# Fitting a nanobody to a CRP-like protein

How does a binder grip a surface where greasy side chains, acidic groups and exposed backbone lie side by side? Burying hydrocarbon is favorable, but polar groups stripped of water need new partners. This site on the CRP-like cAMP-binding protein of Salinibacter ruber poses that problem to a nanobody.

Target sequence: MTERLARYLVEQVPTVLDNPPTVLTVELDIPKSVLAAELGTVPETLSRALRTLQDKDLIRTEDADIVLTDVRGLRHLVDSA

Starting nanobody: QVQLQESGGGLVQAGGSLRLSCATSTHIFSLKAVAWFRQAPGKEREFVAVLIIKIRYTDYANSVKNRFTISRDNAKNTVYLQMNSLKPEDTAVYYCAAARQGISTYDEEEFDNWGQGTQVTVSS

Predicted complex (target, then binder):
């Protein structure tokens, strides 16, 4: 689940940003419960995956948004899986 | 098909300000990017500013940096271009453009939907 969440977040960064800022904000246009369903999981499992990425200093949650604090680290996580 | 409608163009003196609006016919989160382009008489259409919808990221052509600001109002499905410190060389038809797929460049070929354009004339 953590890898699937990281892949979802990285996929929001368009390729025109080959060298993106270290910190980017992903705006969620859907509730986290709907995001969990789209990722094939339940809200509790999504919350644990968010906490795991946050504990690795890869993201931070702010209200309805997910702040990518280390886009390069997220991409590395996705690529090494 | 996404319909785009520009408004807010007009005549303004150098040093003045204008705000352009681009109303979209769809929810703004269904788009990947919205950009402004401009075409001065006798010139090719050039990139002005872009807003990447999901990541709240904006970028600008060097000629307008720190003078123009692109923004949006999600409730109104509208994108704005605030133009400050206007110069005669900013005189052009301004076009709103949208991409429904991810973009790799700011070239106009990346954008699959376009408005009709709105004239901005900056007098000296």
């Amino acid at each position: 689940m953590t890898e699937r969440l990281a892949r979802y977040l990285v996929e929001q960064v368009p390729t025109v940003l080959d060298n993106p800022p270290t910190v980017l904000t992903v705006e969620l246009d859907i509730p986290k419960s709907v995001l969990a369903a789209e990722l094939g999981t339940v809200p509790e499992t999504l919350s644990r995956a968010l906490r795991t990425l946050q504990d690795k200093d890869l993201i931070r949650t702010e209200d309805a948004d997910i702040v990518l604090t280390d886009v390069r680290g997220l991409r590395h996580l996705v690529d090494s899986a | 098909q996404v319909q785009l409608q520009e408004s807010g163009g007009g005549l303004v003196q150098a040093g003045g300000s204008l705000r352009l609006s681009c109303a979209t016919s769809t929810h703004i989160f269904s788009l990947k990017a919205v950009a402004w382009f401009r075409q001065a008489p006798g010139k090719e259409r050039e990139f002005v500013a872009v807003l990447i919808i999901k990541i709240r990221y904006t970028d600008y052509a060097n000629s307008v940096k720190n003078r123009f600001t692109i923004s949006r109002d999600n409730a109104k499905n509208t994108v704005y271009l605030q133009m400050n410190s206007l110069k005669p060389e900013d005189t052009a038809v301004y076009y709103c453009a949208a991409a429904r797929q991810g973009i790799s460049t700011y070239d106009e070929e990346e954008f699959d939907n376009w408005g009709q354009g709105t004239q901005v004339t900056v007098s000296s």

Every structure and binding effect here is computed rather than measured. Each mutant is compared with the parent sequence, the best design so far. Numbering is sequential along each chain, and residues belong to the nanobody unless labelled as the target's. CDR1, CDR2 and CDR3 are its binding loops.

Mutant 1. What does I55Y do in CDR2? Result: computed binding goes down sharply. Ile55 nestles against target Gln12, Val13, Pro14 and Leu24, whereas the tyrosine version cannot be placed reliably. The ring is probably too large for this mostly nonpolar spot.

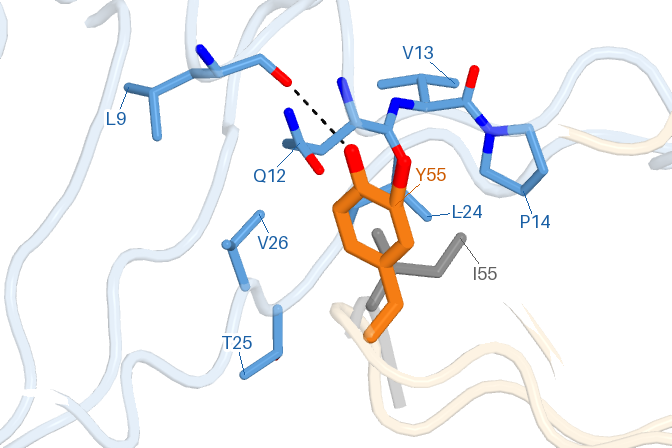
I55Y beside target Gln12, Pro14 and Leu24, with the old side chain gray, the new one orange and target residues blue. Each close-up shows one of several predicted models, with close polar atoms joined by dashes; the description keeps to bonds found in a majority of the models.

Mutant 2. How does K32R+I52F+G102Q, one mutation per loop, fare? Result: it is a far better predicted binder and becomes the parent sequence. Phe52 keeps isoleucine's contact with target Pro14 and adds target Val16. Where glycine made no lasting contact, Gln102 lies against target Pro14 and hydrogen-bonds to the backbone of target Glu11. Arg32 grazes the target, and Arg56 gains a backbone bond to target Thr25. The credit cannot yet be divided.

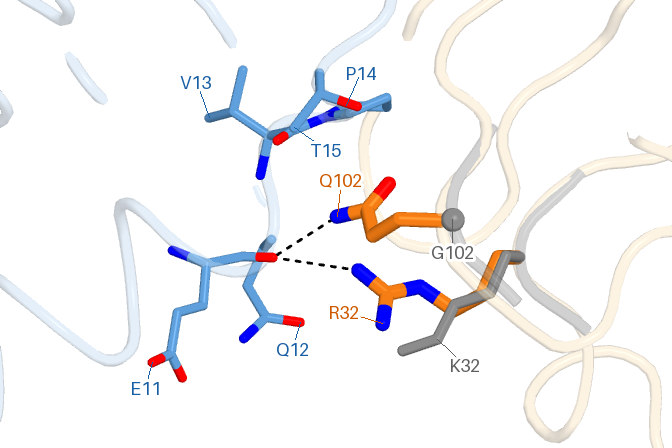
G102Q and K32R near target Glu11, Gln12 and Pro14.

Mutant 3. What about F29V+I55M+Y57R, in CDR1 and CDR2? Result: it is predicted to bind more weakly. Met55 reaches target Val26, but Val29 loses target Glu27 and Arg57 loses target Leu24. Removing two aromatic rings may cost more than methionine returns.

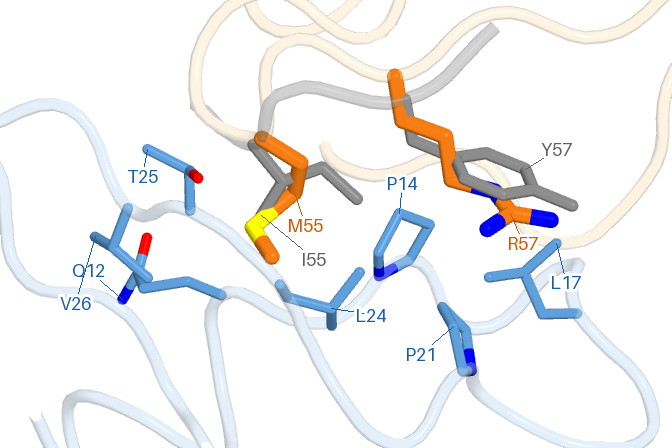
I55M and Y57R with target Leu17, Leu24 and Val26.

Mutant 4. How does CDR2 respond to F52Y+K54D+Y57F? Result: the set is predicted to be very damaging. No dependable complex emerges. Lys54 forms a salt bridge with target Asp29, so an aspartate there may be repelled, though either ring change could also contribute.

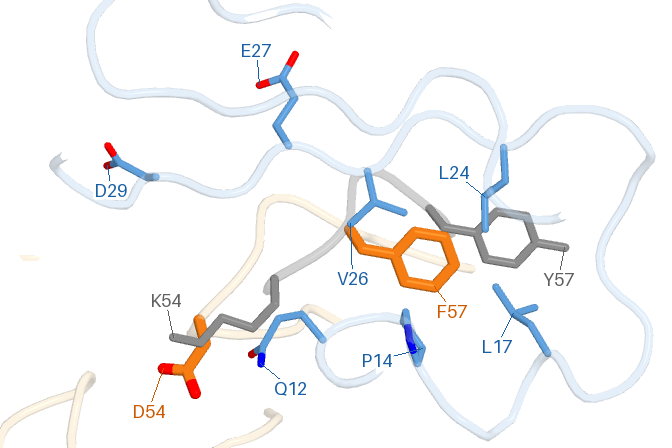
Y57F and K54D with target Leu17, Glu27 and Asp29.

Mutant 5. What happens with K54R alone? Result: it is predicted to be tolerated, and the parent sequence stays. Arg54 keeps the backbone bond to target Glu27 but loses the salt bridge to target Asp29, suggesting that this bridge is dispensable.

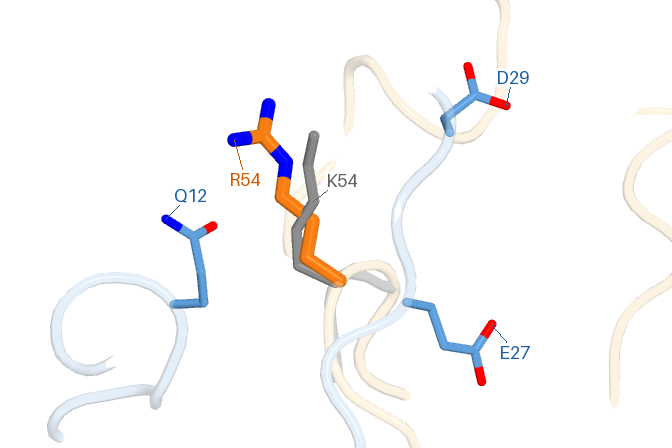
K54R near target Gln12, Glu27 and Asp29.

Mutant 6. What comes of the small polar residues of R32N+I55S+Y57N, in CDR1 and CDR2? Result: computed binding drops steeply. In the parent sequence, Ile55 and Tyr57 together cover target Pro14, Leu17, Pro21 and Leu24. The mutant has no convincing bound position, plausibly because that hydrophobic cover is gone.

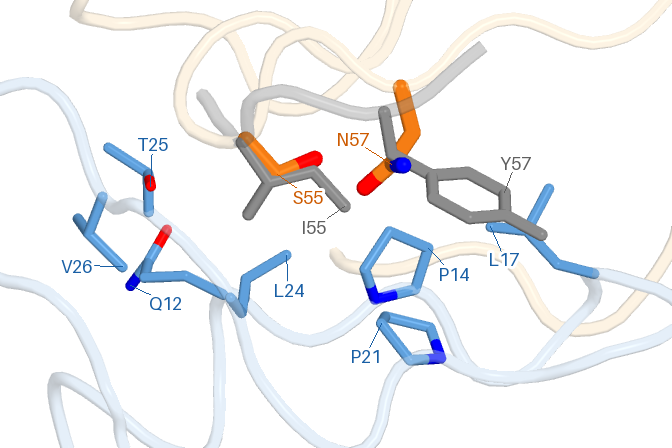
I55S and Y57N with target Pro14, Leu17 and Leu24.

Mutant 7. How does Y57I+S104A+Y106L, spanning CDR2 and CDR3, compare? Result: it is a much poorer predicted binder. Ile57 keeps target Leu17 but loses target Pro21 and Leu24, and Ile55 also leaves the latter. Ala104 gives up a hydrogen bond to target Thr15, while Leu106 still meets target Val16. Thinner CDR2 packing is a likely contributor.

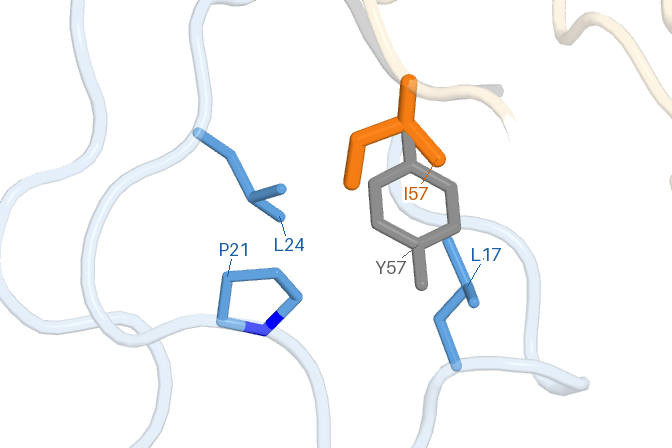
Y57I beside target Leu17, Pro21 and Leu24.

Mutant 8. What does removing a CDR3 charge with D107S do? Result: it is predicted to be harmless, but is not kept. Neither side chain steadily touches the target, which probably explains the indifference.

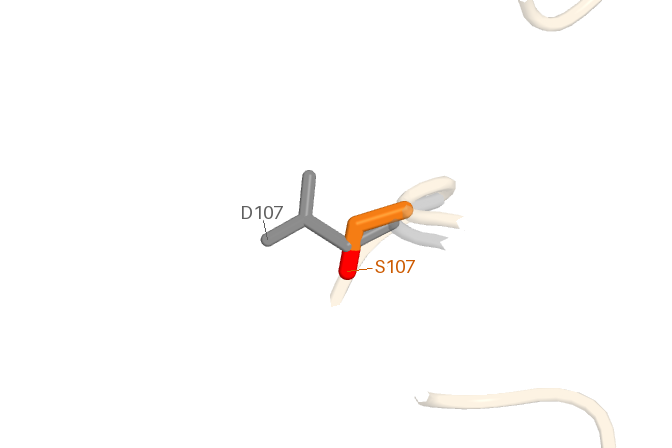
D107S, with no target residue close enough to draw.

Mutant 9. And K54R+S104A+Y106W, in CDR2 and CDR3? Result: computed binding holds about level, and the parent sequence stands. Trp106 keeps target Val16 and adds target Leu17, while the salt bridge to target Asp29 and serine's bond to target Thr15 disappear. Either those links matter little or the larger ring compensates.

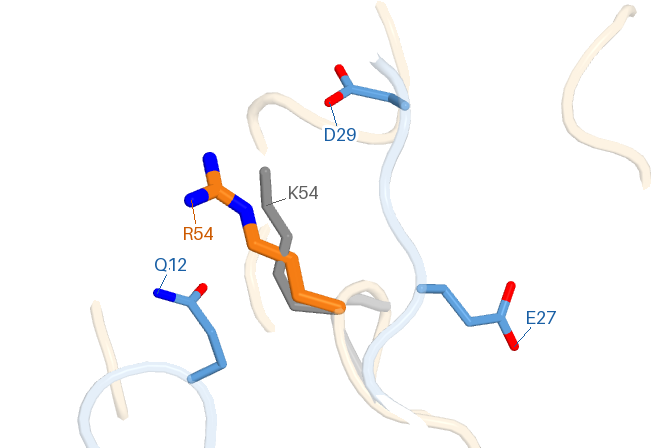
K54R with target Gln12, Glu27 and Asp29.

Mutant 10. What follows from F29M+I55L+I103Y, across all three loops? Result: it is predicted to bind far more weakly. In the parent sequence, Phe29 rests on target Glu27 and Asp29, Ile55 on target Pro14 and Leu24, and Ile103 on target Val16. Altered shapes may spoil these fits, but without a trustworthy model the cause stays open.

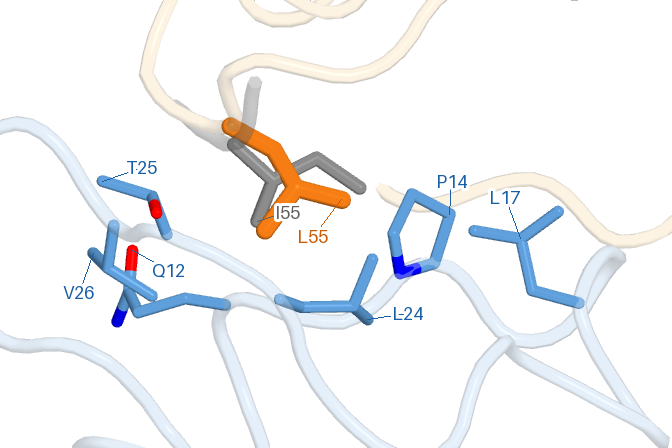
I55L among target Gln12, Pro14 and Leu24.

Mutant 11. How does S104Y affect CDR3? Result: it is predicted to be harmful. Tyrosine leans on target Thr15 instead of hydrogen-bonding to it. Mutant 9 loses the same bond without a net penalty, so bulk seems the likelier problem.

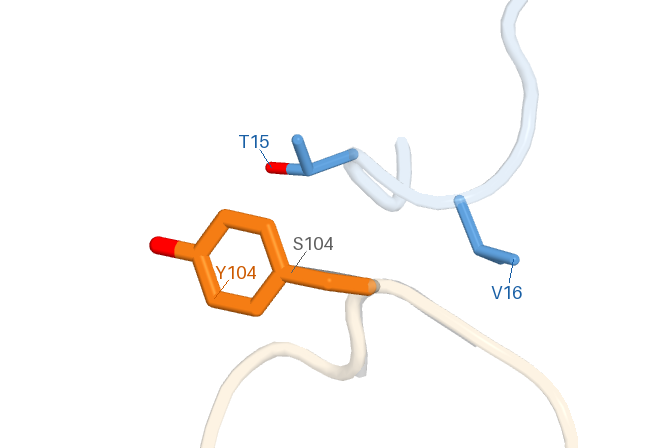
S104Y beside target Thr15 and Val16.

Mutant 12. What is the effect of R56H in CDR2? Result: computed binding goes down. Histidine preserves the backbone bond to target Thr25, but salt bridges to target Glu27 and Asp65 give way to a hydrogen bond with the glutamate. Shorter and mostly neutral, it seems a poorer match for the two acids.

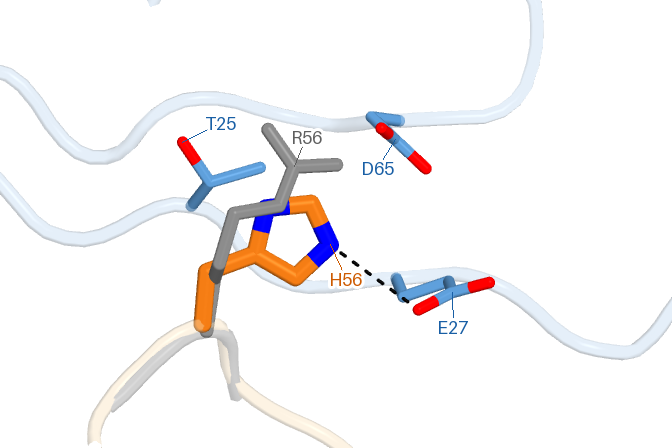
R56H with target Thr25, Glu27 and Asp65.

Mutant 13. What if R32K restores the original CDR1 lysine? Result: this is a poorer predicted binder. Arginine only brushes target Glu11 and Gln12, and lysine makes no stable contact. This isolates a benefit of Arg32, although such faint contacts hardly explain it.

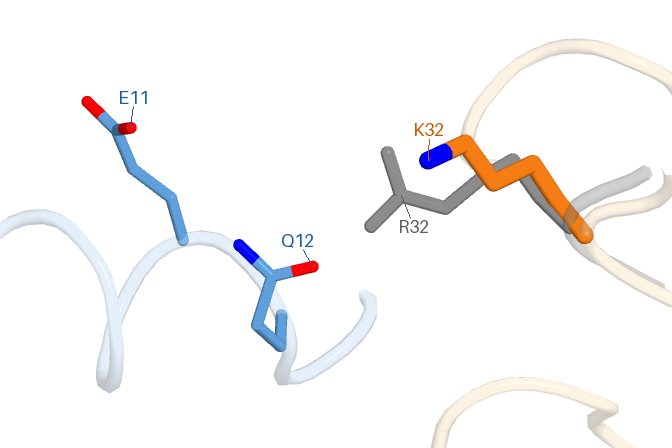
R32K near target Glu11 and Gln12.

Mutant 14. What does I55V do in CDR2? Result: it is predicted to bind more tightly and becomes the parent sequence. Despite being smaller, valine retains target Gln12, Pro14 and Leu24 and adds target Val26. Gln102 gains a hydrogen bond to the backbone of target Thr15, while Ser104 loses its bond to that residue. Trimming one carbon may let the loops settle closer.

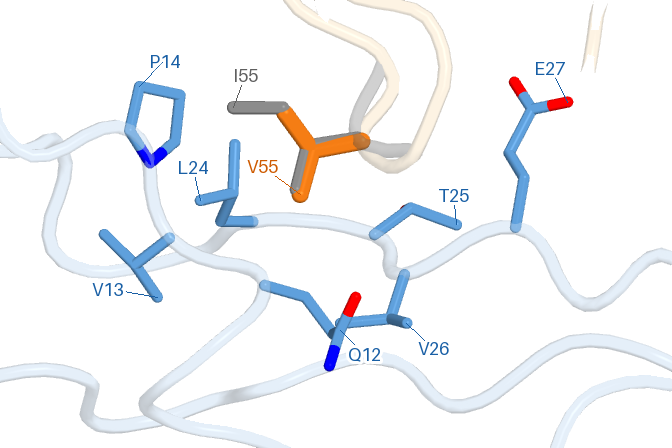
I55V among target Pro14, Leu24 and Val26.

Mutant 15. How does F29R+Q102L+I103V, in CDR1 and CDR3, perform? Result: computed binding falls a long way. Arg29 trades ring packing for a salt bridge to target Glu27. Leu102 loses glutamine's bonds to the backbone of target Glu11, Val13 and Thr15, and Arg32 loses its own to target Glu11. Val103 keeps its backbone bonds but no longer packs against target Val16. The stranded backbone groups may account for much of the loss.

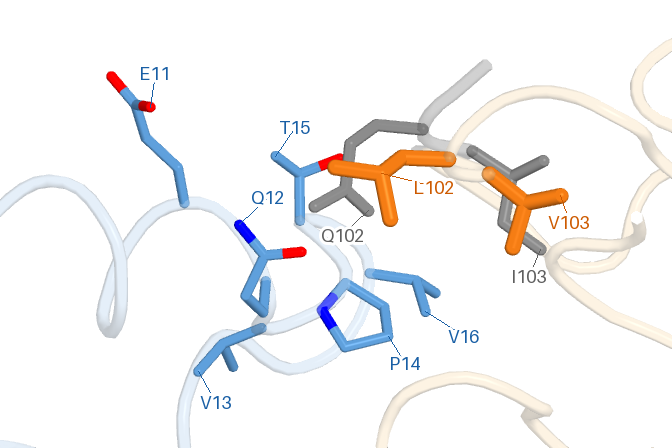
Q102L and I103V along target Glu11 to Val16.

Mutant 16. What about R56W in CDR2? Result: it is predicted to be severely damaging. Like histidine, tryptophan holds target Thr25 and hydrogen-bonds to target Glu27, but forfeits both salt bridges. Positive charge again appears important, and bulk may add to the cost.

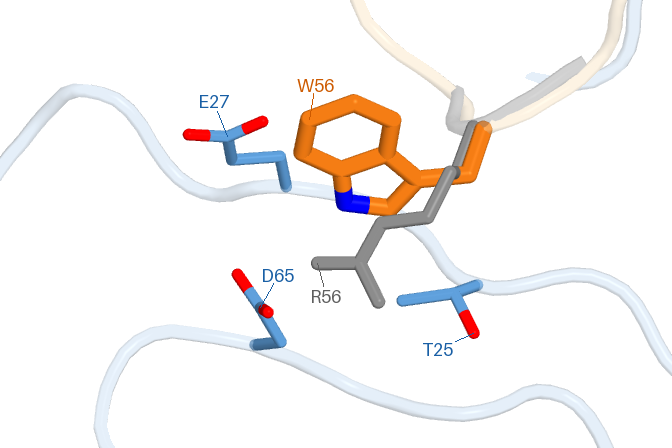
R56W with target Thr25, Glu27 and Asp65.

Mutant 17. Where does A33S+I53T+K54R, in CDR1 and CDR2, lead? Result: the combination is predicted to be advantageous and is carried forward. Arg54 keeps the backbone bond to target Glu27 and adds a hydrogen bond to target Gln12. Like their predecessors, Ser33 has no steady contact and Thr53 only skims target Glu27. K54R alone is neutral in an earlier parent sequence, so the gain may depend on its neighbors.

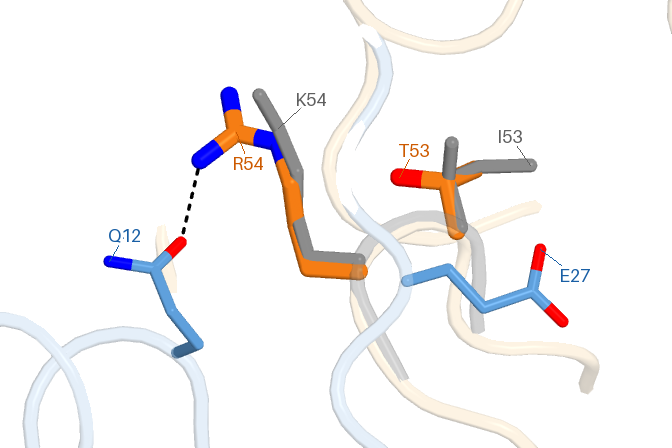
K54R and I53T near target Gln12 and Glu27.

The best design is mutant 17, which carries K32R+A33S+I52F+I53T+K54R+I55V+G102Q. It is a far better predicted binder than the starting nanobody, with a confidently modelled interface.

Final sequence: QVQLQESGGGLVQAGGSLRLSCATSTHIFSLRSVAWFRQAPGKEREFVAVLFTRVRYTDYANSVKNRFTISRDNAKNTVYLQMNSLKPEDTAVYYCAAARQQISTYDEEEFDNWGQGTQVTVSS

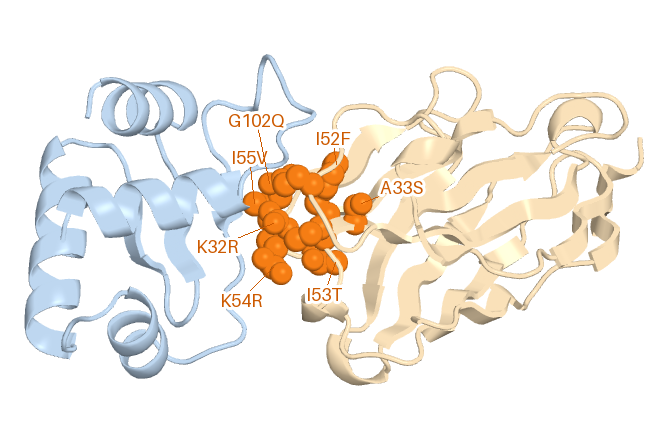
The whole final complex, with the target pale blue, the nanobody pale orange and side chains that differ from the start as orange spheres.

So what does this target want? In CDR2, the predictions favor hydrophobic side chains of well-matched size: a compact valine at 55 against target Pro14, Leu24 and Val26, flanked by the rings of Phe52 and Tyr57. They also favor arginine at 56, bridging target Glu27 and Asp65, and at 32, beside target Glu11. Gln102 supplies polar partners for the target's exposed backbone, although it and the two rings are only tested in combinations. Backbone bonds from positions 54, 56 and 103, with packing from Phe29 and Tyr106, round out the grip.

The predictions argue against tyrosine at 55 or 104 and against giving up the charge at 56. More tentatively, they disfavor an acid at 54, small polar residues at 55 and 57, and a purely hydrocarbon side chain at 102.